# Reading an interface one mutation at a time: a minibinder for a tripartite tricarboxylate transporter substrate binding protein

The target is a bacterial tripartite tricarboxylate transporter substrate binding protein.

Target sequence: MKKMIMIGLGLVLAATLAGPTDAAEYPSRPITFLTMTQPGAQIDRLARGMAQRFSKILGQPINVKNVTGSHGTVMATELSRAKADGYSIGITSATPFTYEPHYNKLTYTYDDFDYLTLLALNSSGFIAKGDAPWKTLKEAFAWARKNNNSTLNAMFHGADDRDALMRMAKKEGVRLALLPSKGGPSVIQAVTGGHVHIGYVGAILYKFVEAGTIKLIAAALGERLPPIPDVPTLREQGYDEKIEMIVVLVAPKGLDAAVKAKLLAAANTLANNPETKTFITENLKMRPVTWGEEYADKAMKDMFDTFGEQAKNR

Starting binder sequence: MSNYFSIGIDPDDPFLDEFLDLYEKAVEEHGGDLDKAFAQIYQLAKKHPDKYPYTPENEEEADRFYSR

Every structure and every change in binding described here is a computed prediction; nothing has been measured in the lab.

## L20→W with Y23→E

Binder residues L20 and Y23 both sit on helix 1. In the starting design, L20 rests against target K182, while Y23 lies against target L179 and H195 and its side chain hydrogen-bonds to the backbone of H195. What happens when L20 becomes the bulkier W and Y23 becomes the acidic E?

This candidate is a far poorer predicted binder than the starting design, which remains the best design so far. The model can't place the altered interface reliably, so there are no new contacts to compare. One plausible reason is that E23 brings a negative charge where an aromatic ring had covered nonpolar L179. W20 may also be too large, and with both mutations made together the harm can't be assigned to either.

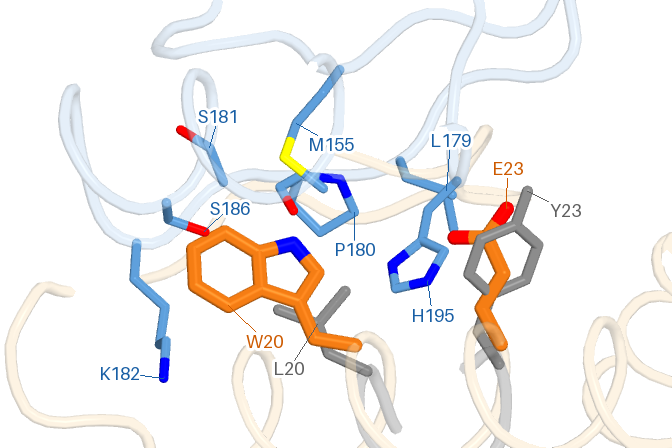
Close-up of L20→W and Y23→E laid onto the earlier design's pose, with the old side chains gray, the new ones orange and target residues M155, L179, P180, S181, K182, S186 and H195 blue. Each close-up shows one of several predicted models, with close polar atoms joined by dashes; the text goes by what most predictions agree on, which may be fewer bonds.

## E24→K

Residue 24 is next along helix 1, and its E side chain lies against target H195. Does reversing its charge, from acidic E to basic K, help or hurt?

The candidate is a better predicted binder, and E24→K is carried forward. K24 still lies against H195, so its own contact doesn't explain the gain. The differences are in its neighbours: Y23 gains a hydrogen bond to target N153, the backbone of L34 gains one to the same residue, and D35 now rests against N148. The side chain of D12 loses its hydrogen bond to the backbone of G69. The improvement may come from this modest resettling around N153, though the contacts don't show how K24 would cause it.

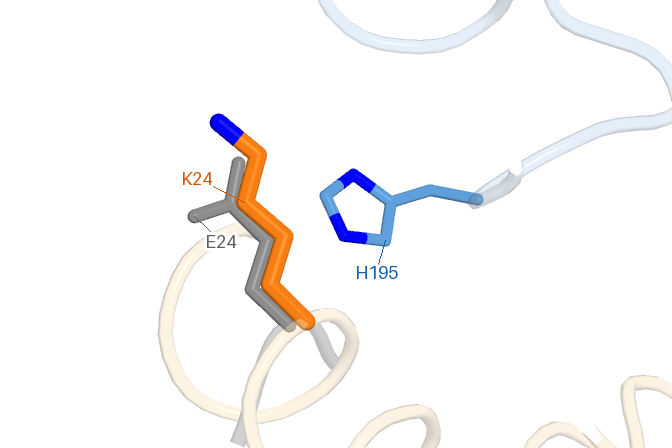
Close-up of E24→K, with target residue H195.

## F5→L

F5 is on the binder's first strand, where its backbone pairs with the backbones of target L176 and L178. Can the smaller, non-aromatic L stand in for F here?

It gives a poorer predicted binder, so F5 stays. Both backbone hydrogen bonds survive, which means that the strand pairing alone doesn't account for the result. The listed loss is two residues along, where I7 no longer rests against target P180. Perhaps the smaller L supports the strand less well than the aromatic ring does.

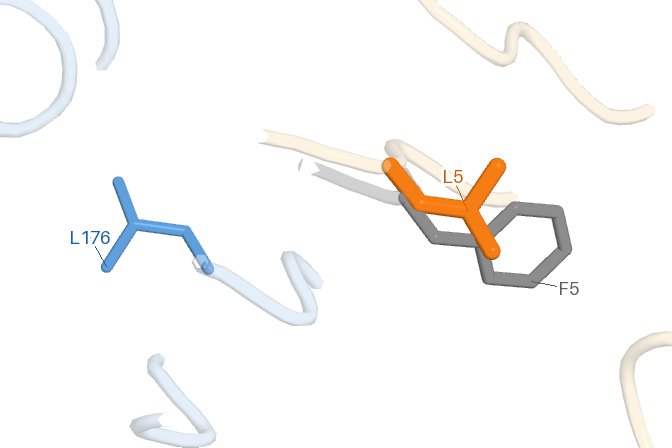
Close-up of F5→L, with target residue L176.

## L34→R

L34, on helix 2, nestles among target N153, H195, V196 and H197, and its backbone hydrogen-bonds to N153. Would a long, positively charged R be accepted in its place?

With R34 the candidate is a far poorer predicted binder, and the best design so far keeps L34. The interface is no longer modelled with confidence, so no replacement contacts can be read. The likely problem is a charged side chain in a spot that a compact, nonpolar one had filled.

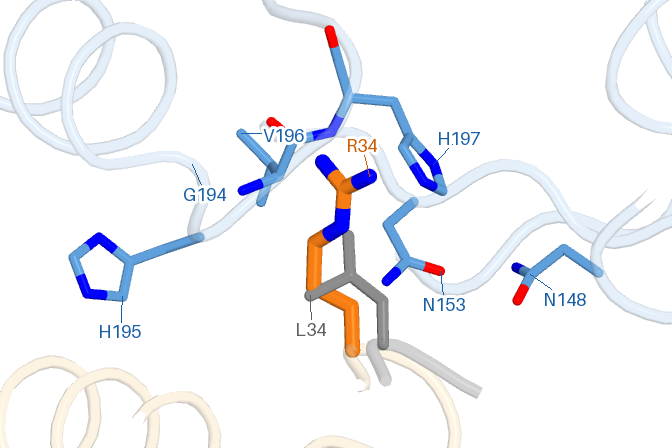
Close-up of L34→R, with target residues N148, N153, G194, H195, V196 and H197.

## L16→D

L16 begins the run of helix 1 residues facing the target, and it lies against K182. Since K182 is positively charged, could an acidic D do better than L?

The candidate is a far poorer predicted binder, and the mutation is dropped. D16 makes no lasting contact with the target, not even with K182. Other contacts go too: S6 with L178, I7 with P180 and F19 with L179. D17, the very next residue, already forms a salt bridge with K182 in the starting design, so the acid at 16 may add little while giving up useful nonpolar bulk.

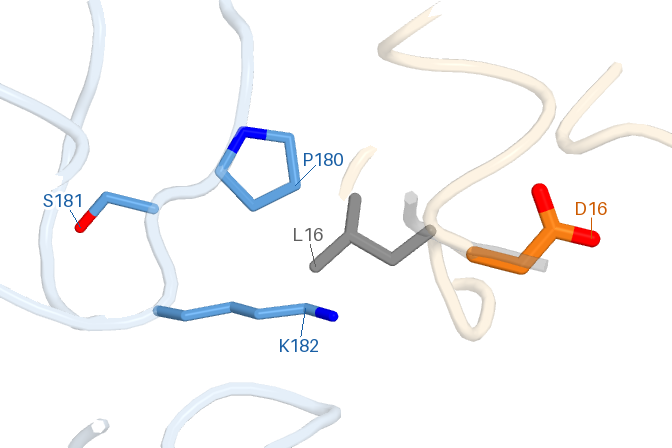
Close-up of L16→D, with target residues P180, S181 and K182.

## L20→M

Position 20 returns, this time alone. In the best design so far, L20 makes only fleeting contacts with target M155, L179, P180 and S186. What does a swap to M, another nonpolar residue of similar size, do?

Almost nothing: the candidate is neither a better nor a poorer predicted binder to any meaningful degree, and L20 is kept. M20 still brushes M155 and L179 but loses the passing contacts with P180 and S186. The similar character of the two side chains probably explains the small effect.

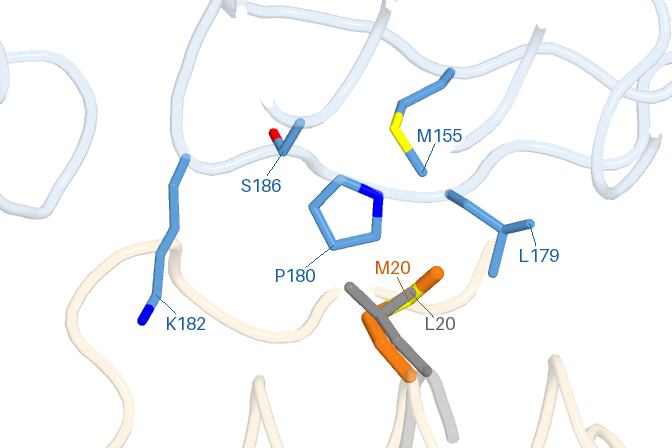
Close-up of L20→M, with target residues M155, L179, P180, K182 and S186.

## Y4→K

Y4 is on the first strand, with its aromatic side chain against target M166 and L178. What if that ring is replaced by the flexible, positively charged chain of K?

The result is a far poorer predicted binder, so Y4 remains. The model offers no trustworthy arrangement for K4, and the new contacts are unknown. A charged side chain is probably a poor match for the nonpolar surface of M166 and L178, which an aromatic ring can cover.

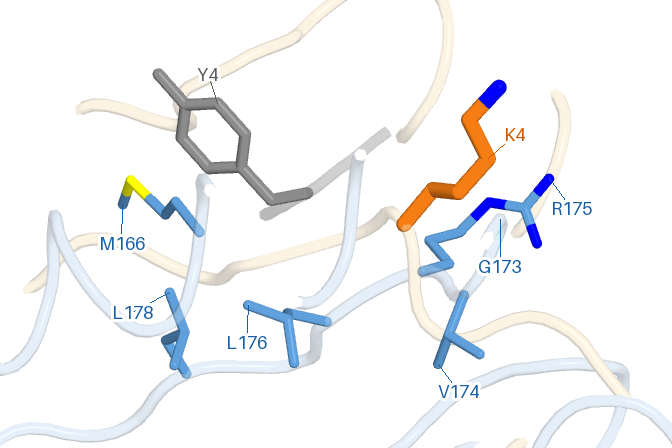
Close-up of Y4→K laid onto the earlier design's pose, with target residues M166, G173, V174, R175, L176 and L178.

## F19→W with F38→R

Two F residues change at once here. F19 on helix 1 lies against target L179, and F38 on helix 2 lies against A177 and L179. How does the design fare with a larger aromatic W at 19 and a charged R at 38?

It becomes a far poorer predicted binder, and neither mutation is carried forward. Again, the interface isn't modelled reliably enough to describe new contacts. The positive charge of R38 beside A177 and L179 is a reasonable suspect, but the extra size of W19 could contribute, and this candidate can't separate them.

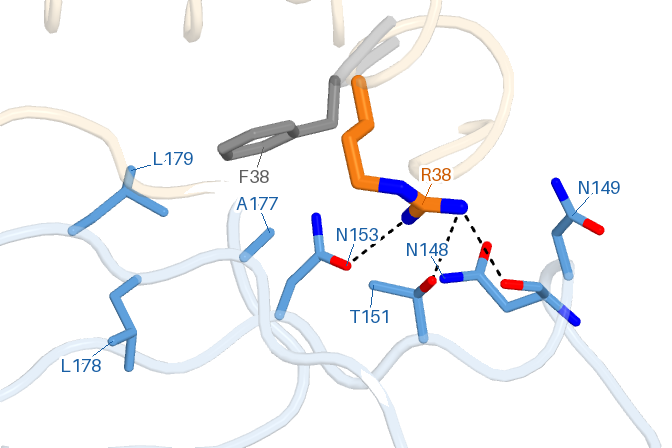
Close-up of F38→R, with target residues N148, N149, T151, N153, A177, L178 and L179.

## F65→H

F65 sits on helix 3, near the end of the binder, against target N149 and R175. Is anything gained by exchanging it for H, a smaller ring that can also hydrogen-bond?

Yes, this is a better predicted binder, and F65→H joins E24→K in the best design so far. H65 keeps the contacts with N149 and R175 and adds a hydrogen bond to T151. A polar aromatic ring seems to suit these largely polar neighbours, since it can lie against them and bond as well.

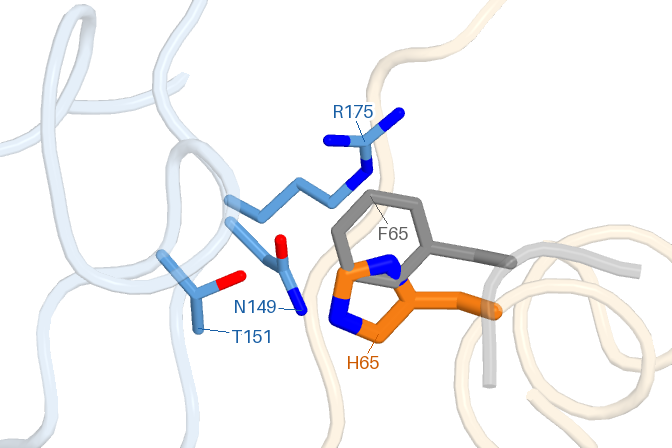
Close-up of F65→H, with target residues N149, T151 and R175.

## G8→N with A62→L

G8 is in the loop after the first strand, and A62 is on helix 3; neither has a lasting contact with the target. Can larger side chains at both places, N at 8 and L at 62, reach something useful?

Together they make a better predicted binder, and both are carried forward. N8 forms a hydrogen bond with target R162, while L62 makes only a glancing contact with R175. H65 loses its hydrogen bond to T151. The polar N8 offers the clearer explanation, but the mutations were not tried apart, so neither earns the credit alone.

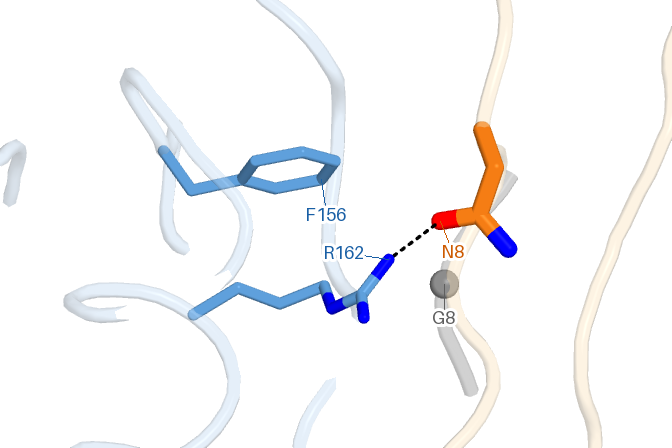
Close-up of G8→N, with the old binder laid onto the new pose and target residues F156 and R162.

## F38→N

Position 38 comes up again, now by itself. F38 still lies against target A177 and L179. Does the small, polar N cost the design its footing there?

The candidate is about equal to the best design so far as a predicted binder, and F38 is retained. N38 gives up the contacts with A177 and L179 but hydrogen-bonds to N153. Around it, F5 reaches A177, Y23 reaches V196, and H65 trades a hydrogen bond to R175 for one to N149. S2 loses its contact with K170, and the backbone of L34 loses its hydrogen bond to N153. The gains and losses may roughly cancel.

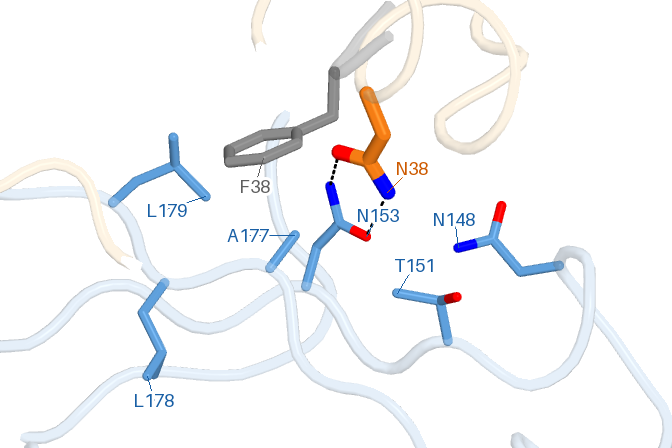
Close-up of F38→N, with target residues N148, T151, N153, A177, L178 and L179.

## L34→N

L34 still sits among N153, H195, V196 and H197. N is uncharged, close to L in size, and able to hydrogen-bond. Is that enough to replace it?

No: the candidate is a far poorer predicted binder, and L34 stays. This happens even though N34 gains hydrogen bonds, from its side chain to the backbones of G194 and H195, and to H197. It remains against N153 but loses L34's packing against H195, V196 and H197, along with the backbone hydrogen bond to N153. Elsewhere, F38 gains contact with L178 and L16 loses P180. The new polar contacts apparently don't repay the lost nonpolar ones.

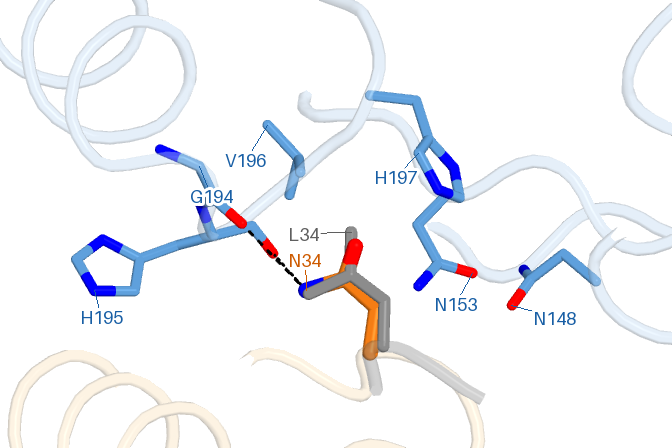
Close-up of L34→N, with target residues N148, N153, G194, H195, V196 and H197.

## I7→T

I7, on the first strand, pairs backbone to backbone with target L178 and rests its side chain on P180. What follows from trimming it to the smaller, more polar T?

A poorer predicted binder follows, and I7 is kept. T7 has only passing contacts with F156, L178 and P180, and the backbone hydrogen bond with L178 is no longer steady. F38 gains contact with L178, but that doesn't rescue the candidate. T probably offers too little nonpolar surface to hold this edge in place.

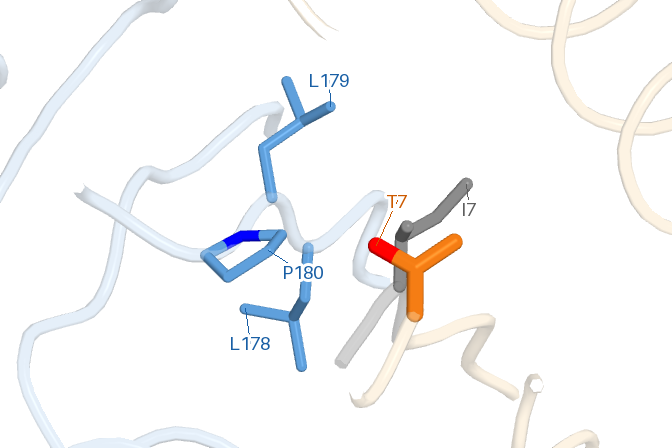
Close-up of I7→T, with target residues L178, L179 and P180.

## Y23→W

Y23 now lies against L179 and H195, hydrogen-bonds to N153, and reaches the backbone of H195 with its side chain. Can W, another large aromatic residue, do the same work?

Nearly so: as a predicted binder the candidate is on a par with the best design so far, which keeps Y23. W23 holds on to L179, H195 and the hydrogen bond to the H195 backbone, losing only the one to N153. The shared aromatic bulk likely makes the two interchangeable here.

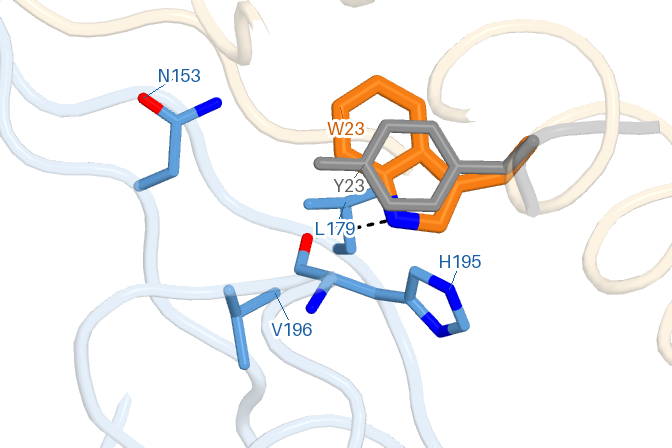
Close-up of Y23→W, with target residues N153, L179, H195 and V196.

## The final design

The overall best is the design carrying E24→K, F65→H, G8→N and A62→L. It is a far better predicted binder than the starting design.

Final binder sequence: MSNYFSINIDPDDPFLDEFLDLYKKAVEEHGGDLDKAFAQIYQLAKKHPDKYPYTPENEEELDRHYSR

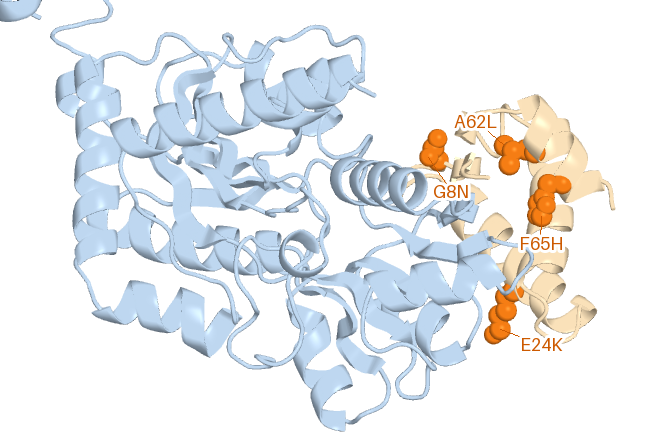
The whole final complex, with the target pale blue, the binder pale orange and the side chains that differ from the start shown as orange spheres.

## What this target wants from a binder

The predictions favor a first strand that pairs with target L176 and L178 and carries nonpolar or aromatic side chains. Y4 should not become K, F5 is preferred to L, and I7 is preferred to T.

On helix 1, they favor a nonpolar residue at 16 rather than D, and leave the acidic pairing with K182 to D17. Position 20 accepts L or M, and position 23 accepts Y or W. W at 20 and E at 23 are best avoided together, since they failed only as a pair. K is favored over E at 24, for reasons the contacts leave open.

Position 34 is the most clearly demanding on helix 2: it wants L, and both charged R and polar N are strongly disfavored. Position 38 is more forgiving, taking F or N; R there is doubtful, having been tried only alongside W at 19.

Around the edges, polar groups can pay. H is favored over F at 65, near N149, T151 and R175. N at 8, within reach of R162, looks promising, but its benefit can't be separated from that of L at 62. The final model also shows salt bridges from E57 to K170 and from E61 to R175, which are sensible to keep although no mutation tested them.

The broad lesson is to keep nonpolar side chains where the binder covers L178, P180 and V196, and to place polar or charged ones where a specific partner is waiting. A new hydrogen bond is not, by itself, a sign of stronger predicted binding.